# Swapping side chains in a minibinder against dihydrofolate reductase

The target is dihydrofolate reductase from Verrucomicrobiota: MPRLIAIVAMSSNRVIGRDGTLPWHFPEDLKFFKRTTIGHPILMGRTTFESIGRPLPGRQNVVLSRTMEPREGITVIRDVSELAQVCPDAETVFVIGGAQVYAELLPKCGGLYLTWIEQAYEGDTFLPAFEHLFELKEVLEKTEALEFRYYEKK

Starting binder: EKMSLDEYLELLVEEFYEKYGVKLSEEEKEKFREYAKEVFGDELLDEDDKGLIVMAFNMYFRRKAR

In silico complex, binder last:
Amino acid sequence: MPRLIAIVAMSSNRVIGRDGTLPWHFPEDLKFFKRTTIGHPILMGRTTFESIGRPLPGRQNVVLSRTMEPREGITVIRDVSELAQVCPDAETVFVIGGAQVYAELLPKCGGLYLTWIEQAYEGDTFLPAFEHLFELKEVLEKTEALEFRYYEKK
Amino acid sequence: EKMSLDEYLELLVEEFYEKYGVKLSEEEKEKFREYAKEVFGDELLDEDDKGLIVMAFNMYFRRKAR
């Protein structure tokens, strides 16, 4: 069973989305996502896959969905327990959203990369409480607008 | 099959119009170009870069997608 690590950007008022997308566009956050996830499988819900529009190259794209049909370029699983089977060589799988997938899988994650955005945003999608599951291990980088944090499971 | 950021953005704009019937304004295209250029720079794009640009583009313009 590979280690699950969540990766997410969150505003100071816990927003992670609005109308199926992000209310912000921070180049440094996209760079961080790229360098952190490259070469590792990514795990997402159907809605997040539809938002990104096509499979991301350079990593296995796994979609957790009870109803989605198999398609070229992605691996569809019905339950997270299938990961060991479909990702047999992976040490780490990154959970990239959305909110329902975070709610289900954060309790099973060994770590969390959190991009803290030092501003409130209007949004309709929020990160579930995680502070009871994780402790802050390291602040990796801080910019004028963002703080890149790594949390470990307690 | 590397490609410049400007070349790839033209393809994405054309695909967006074909898929949604939406013609992005020059201002909208330039704002996204500035955002993407900060991430990817002036170097030719590899396949991973192209995938990330598609993700960023689709999320940036999601409200205009029908």

All structures and binding outcomes here are predictions, with no experimental measurements behind them.

## Candidate 1: R63Q

For binding to the target, R63Q is predicted to be inconsequential. In binder helix 3, R63 forms a salt bridge with target D19 but also lies against the positive target R18. Neutral glutamine hydrogen-bonds to D19 instead, so losing both attraction and repulsion may roughly cancel out. The starting binder remains the template, the best design so far on which each candidate is built.

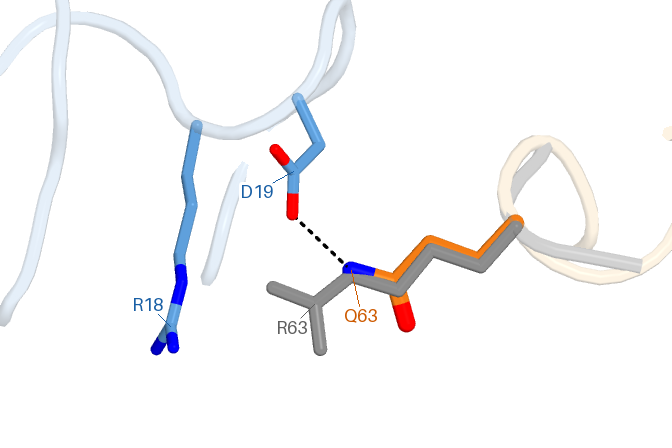
R63Q beside target R18 and D19, with the old side chain gray, the new one orange and target residues blue. Each close-up shows one of several predicted models, with close polar atoms joined by dashes; the discussion ignores those that don't recur across predictions.

## Candidate 2: Y35T/E47W/V54Y

With these swaps, binding would probably be severely compromised. Y35 in binder helix 2 rests on target H25, F26 and P27, while in helix 3, E47 grazes target P57 and V54 meets target R54. The candidate cannot be placed reliably on the target. Losing the aromatic ring at 35 is a plausible cause, although either bulky newcomer could contribute.

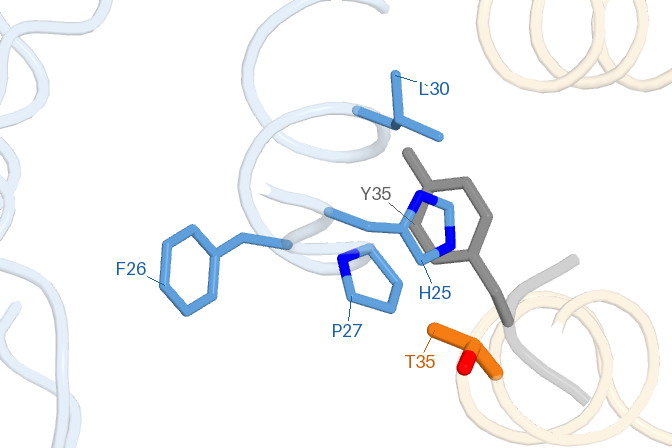
Y35T with target H25, F26, P27 and L30.

## Candidate 3: K19E/Y35S/N58Y

The model suggests that this trio leaves affinity far lower than before, with no dependable bound structure. K19 in binder helix 1 has no lasting target contact, but binder N58 hydrogen-bonds to the backbone of target I52. Replacing that compact amide while shrinking Y35 may disturb separate parts of the interface at once.

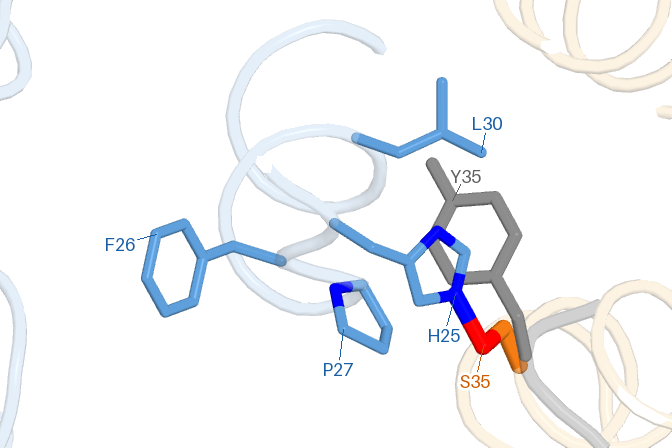
Y35S near target H25, F26, P27 and L30.

## Candidate 4: Y35M/R63W

This candidate is predicted to be a much worse binder than the template, and its position on the target is uncertain. Methionine is hydrophobic but lacks tyrosine's flat face for target P27, and tryptophan cannot form a salt bridge with target D19. Since R63Q is tolerated, suspicion leans toward position 35, though tryptophan's bulk may also matter.

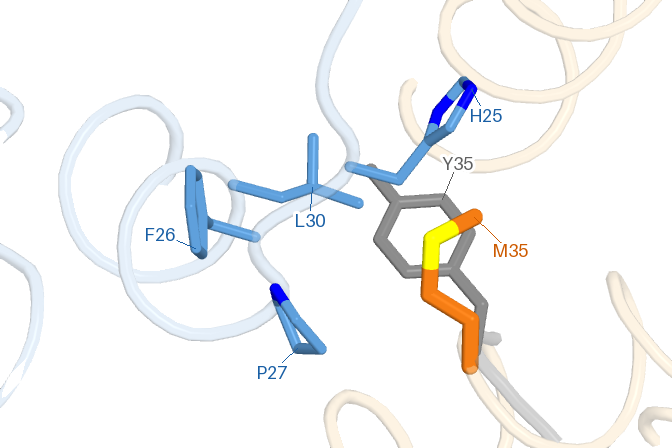
Y35M alongside target H25, F26, P27 and L30.

## Candidate 5: D48Y/V54F/A56L

For predicted binding, these helix 3 swaps are very harmful. Y48 trades a salt bridge with target R59 for packing and hydrogen bonds involving R59 and target K34. F54 extends to target G53 and L56 settles against target L30, while binder M55 loses contact with target F33. The added contacts may not repay the lost charge pair and disturbed hydrophobic packing.

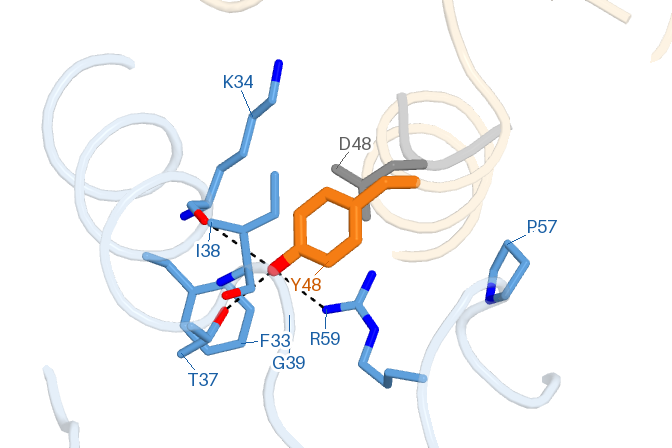
D48Y among target residues including K34, I38 and R59.

## Candidate 6: Y60R

With Y60R, binding would probably be improved. Both side chains reach from helix 3 to target H25, so the visible differences lie elsewhere. Binder Y8 gains a hydrogen bond to target R54, binder R66 meets target D19, and binder M59 shifts its backbone hydrogen bond from target T21 to L22. Arginine may let the binder seat more favorably, even though binder R62 loses its packing against T21. This candidate becomes the template.

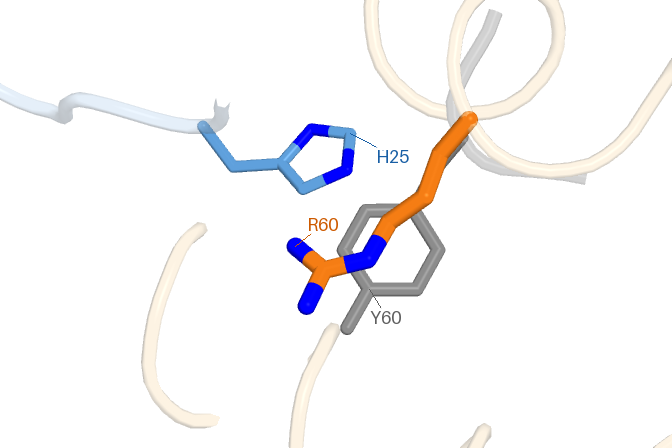
Y60R next to target H25.

## Candidate 7: Y35F/V54A

The model suggests that this pair leaves affinity lower than before. F35 keeps tyrosine's partners, target H25, F26, P27 and L30, and A54 still touches target R54, but binder R66 parts from target D19. The ring appears able to preserve the local fit. The cost could come from the missing hydroxyl, alanine's smaller surface or both.

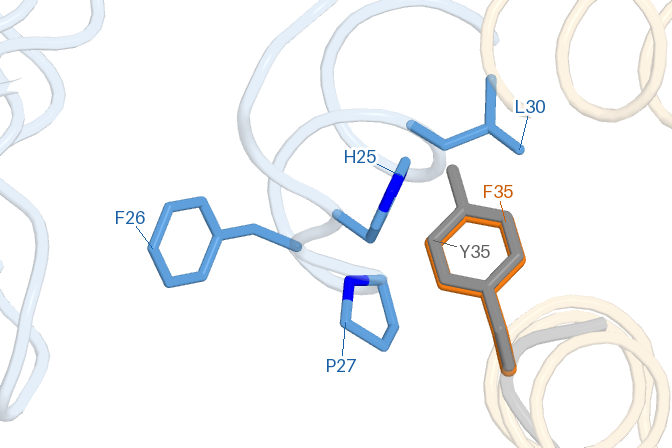
Y35F with target H25, F26, P27 and L30.

## Candidate 8: M59L/R62L

This candidate is predicted to be a better binder than the template. In helix 3, L59 retains methionine's packing and backbone hydrogen bond with target L22. L62 gives up arginine's hydrogen bond to the target E50 backbone and only brushes that region, while binder N58 gains one to the target S51 backbone. The less flexible leucines may settle more easily, but their contributions cannot be separated. Both are carried forward.

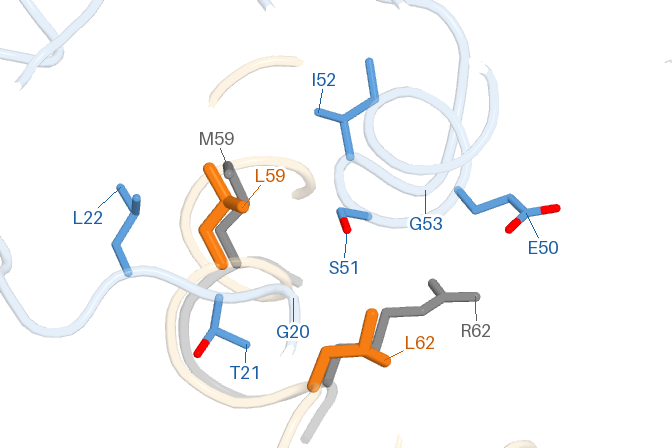
M59L/R62L amid target residues including T21, L22, E50 and S51.

## Candidate 9: Y35F/L52F/L62S

In the prediction, these swaps do major harm to binding. F35 keeps its partners, and S62 makes only glancing contact. In helix 3, L52 nestles against target F33, K34 and L56, and phenylalanine additionally reaches target L30 and R59. Binder N58 loses its bond to target S51, so the larger ring might displace the helix, although the other swaps could share the blame.

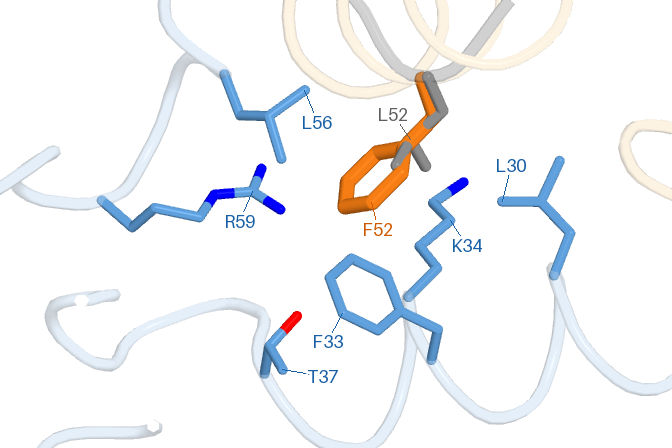
L52F with target L30, F33, K34, T37, L56 and R59.

## Candidate 10: Y35L/L59S

If these swaps were made, binding would probably suffer greatly. No trustworthy complex emerges. Leucine removes the ring facing target H25 through P27, and serine removes most of the nonpolar surface facing target L22, plausibly weakening both patches.

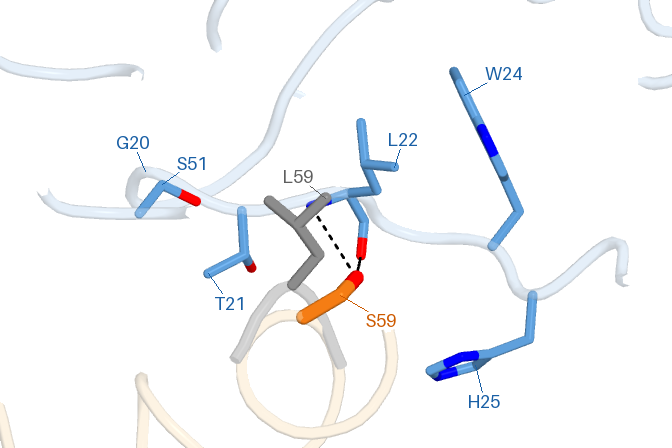
L59S near target residues including T21, L22 and W24.

## Candidate 11: Y8E/R60S

The model puts affinity far lower after these swaps and finds no convincing placement. In the template, Y8 of helix 1 hydrogen-bonds to target R54, and R60 leans on target H25. Glutamate might seem a natural partner for R54, but charge pairing needs suitable geometry, and serine is probably too short to reach H25.

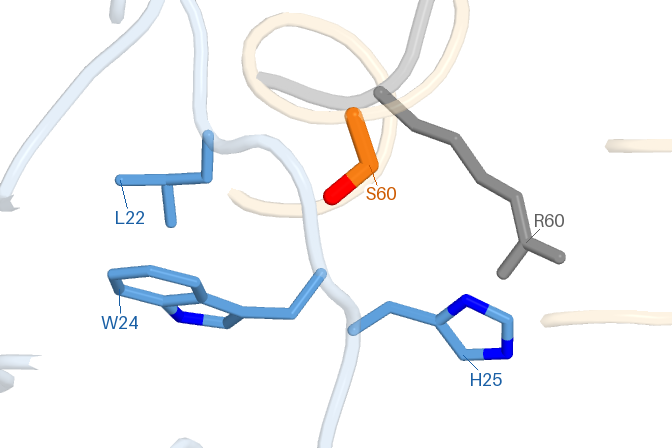
R60S beside target L22, W24 and H25.

## Candidate 12: V39I/R60K

This candidate is expected to bind much worse than the template. In helix 2, I39 keeps valine's contacts with target P27, L30 and K31, and K60 still meets target H25. Elsewhere, binder F40 loses target L30 and binder R63 loses target T21. These modest shifts do not readily explain so large a drop.

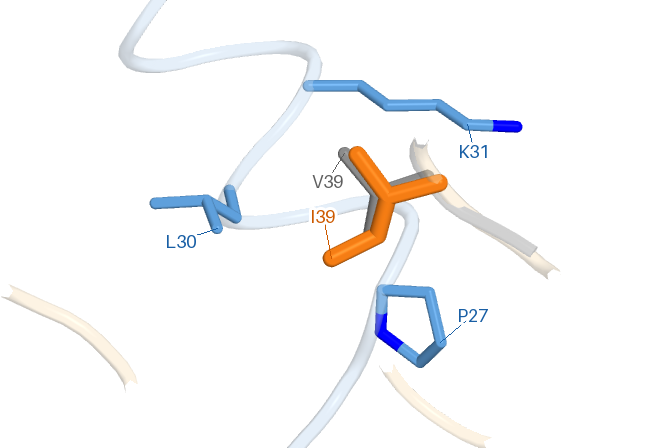
V39I with target P27, L30 and K31.

## Candidate 13: D48M/L52M/M55I

For computed binding, this combination is highly damaging, leaving the bound arrangement unresolved. M48 cannot keep the salt bridge to target R59. The other swaps reshape the helix 3 surface that covers target F33 and L56, where hydrophobicity without the matching shape may be insufficient.

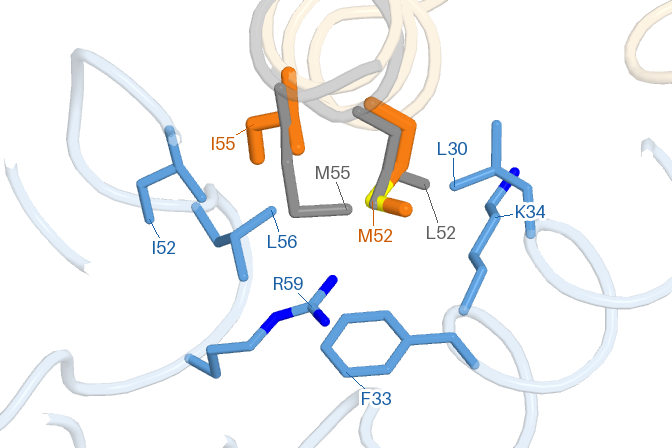
L52M/M55I among target residues including F33, K34, I52 and L56.

## Candidate 14: L59M/R60Y

Restoring these starting residues would probably compromise binding. M59 touches target T21, L22 and S51 but loses the backbone hydrogen bond to L22, while Y60 stays on target H25. That bond first appears with Y60R, which supports the idea that arginine helps position this stretch of helix.

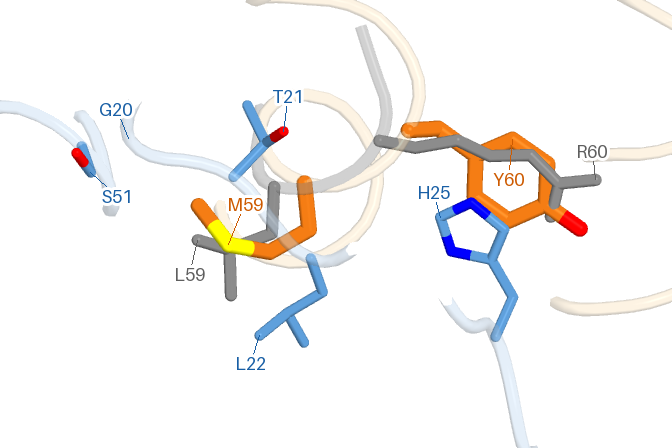
L59M/R60Y with target G20, T21, L22, H25 and S51.

## Candidate 15: R60E/R63M

The model suggests that affinity ends up far lower, with no reliable docking geometry. E60 reverses the charge beside target H25, and M63 replaces an arginine lying along target R18, D19 and T21. The earlier tolerance of R63Q makes position 60 the likelier cause, without proving it.

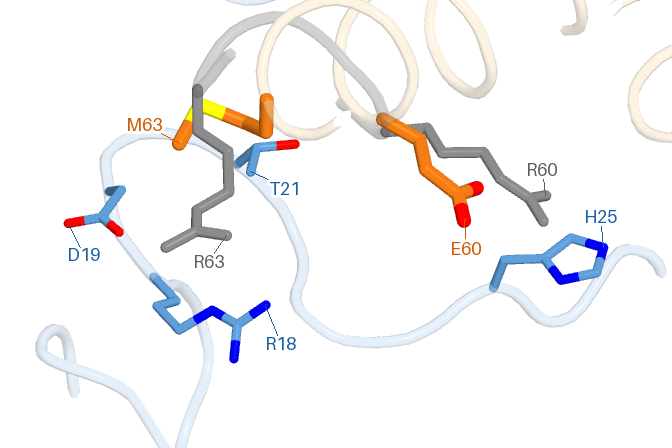
R60E/R63M near target R18, D19, T21 and H25.

## Candidate 16: L52Y/M55L/N58Q

This candidate is modelled as a far weaker binder than the template. Y52 adds hydrogen bonds to target K34, T37, I38 and R59, but L55 no longer reaches target L56, and Q58 loses asparagine's bonds to the target backbone. The bonds from binder Y8 to target R54 and binder L59 to target L22 also vanish. Local gains seem to come at the expense of the wider fit.

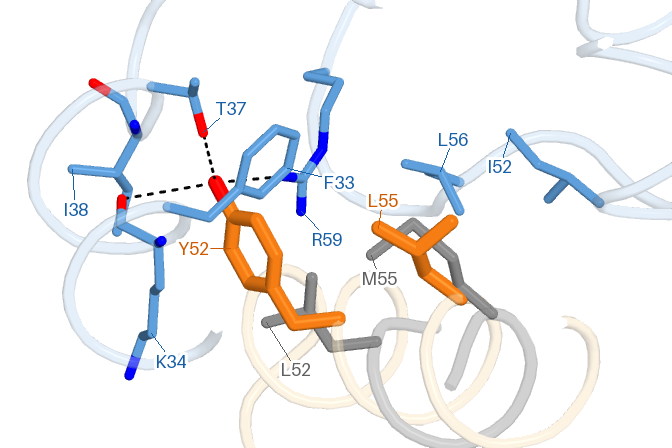
L52Y/M55L amid target residues including F33, K34, T37, L56 and R59.

## Candidate 17: K37R

For predicted binding, K37R makes essentially no difference. Neither side chain at this helix 2 position holds a persistent target contact, and the charge is unchanged. The template keeps K37.

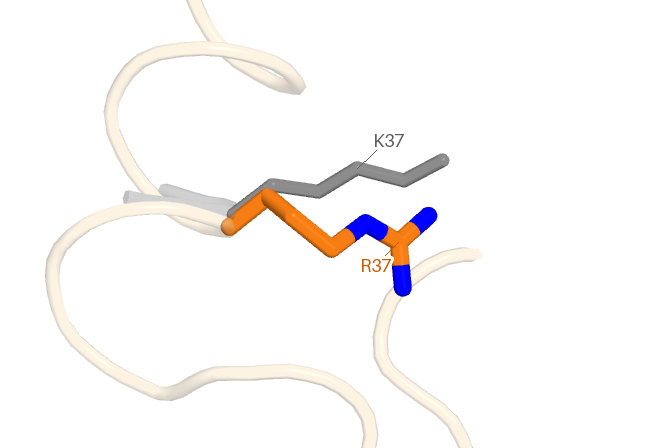
K37R, with no target residue near enough to draw.

## Candidate 18: K29R/D48E/I53M

With these swaps, binding would probably be stronger. E48 preserves the salt bridge to target R59 and adds packing against target K34, I38 and R59, although binder F40 loses contact with target L30. Positions 29 in helix 2 and 53 in helix 3 have no stable target contact before or after. Glutamate's longer reach is an appealing explanation, but indirect effects of R29 or M53 remain possible. All three swaps join the template.

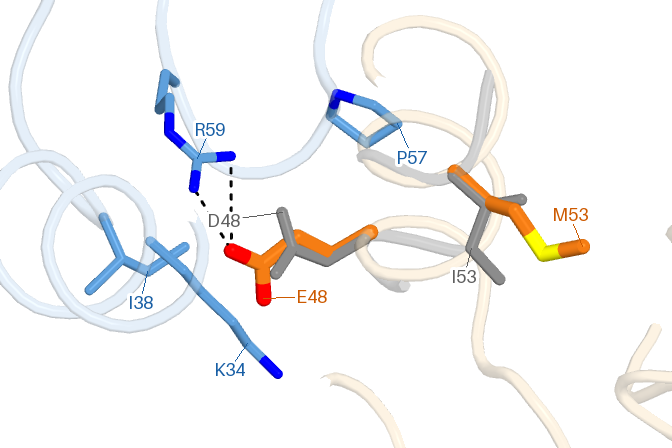
D48E/I53M with target K34, I38, P57 and R59.

## The resulting design: K29R/D48E/I53M/M59L/Y60R/R62L

Candidate 18 is the best overall, with a confidently modelled interface and far better predicted binding than the start.

Final sequence: EKMSLDEYLELLVEEFYEKYGVKLSEEEREKFREYAKEVFGDELLDEEDKGLMVMAFNLRFLRKAR

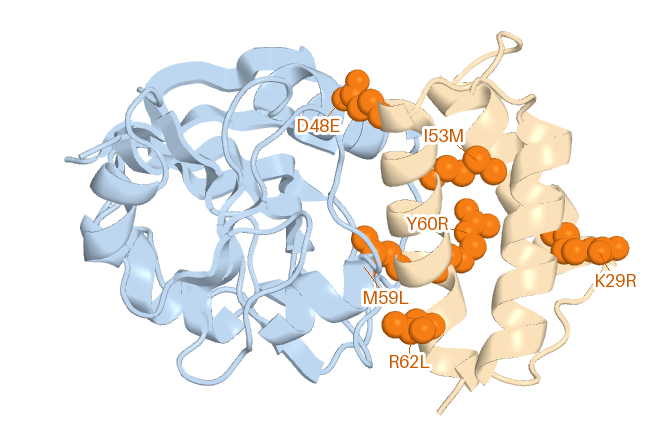
The final complex, with the target pale blue, the binder pale orange and side chains that differ from the start as orange spheres.

## What this target wants from a binder

The predictions favor nonpolar packing from binder helices 2 and 3: Y35 and V39 around target P27 and L30, L52 and M55 over target F33 and L56, and L59 against target L22. They also favor arginine at binder position 60, beside target H25, and leucine at 62 in combination with L59.

Around this packing, the favored design matches the target's positive residues with acidic ones. Binder E15, E48 and D49 pair with target R54, R59 and K34, respectively. Binder Y8 offers a hydrogen bond to target R54, and the short amide of binder N58 suits the target backbone at S51.

The predictions argue against removing the ring at binder position 35, dropping the charge at 48, placing an aromatic at 52 or replacing R60. Most of these warnings come from combined swaps, so individual blame is uncertain. Overall, the predictions favor preserving the existing fit over adding bulk for extra contacts.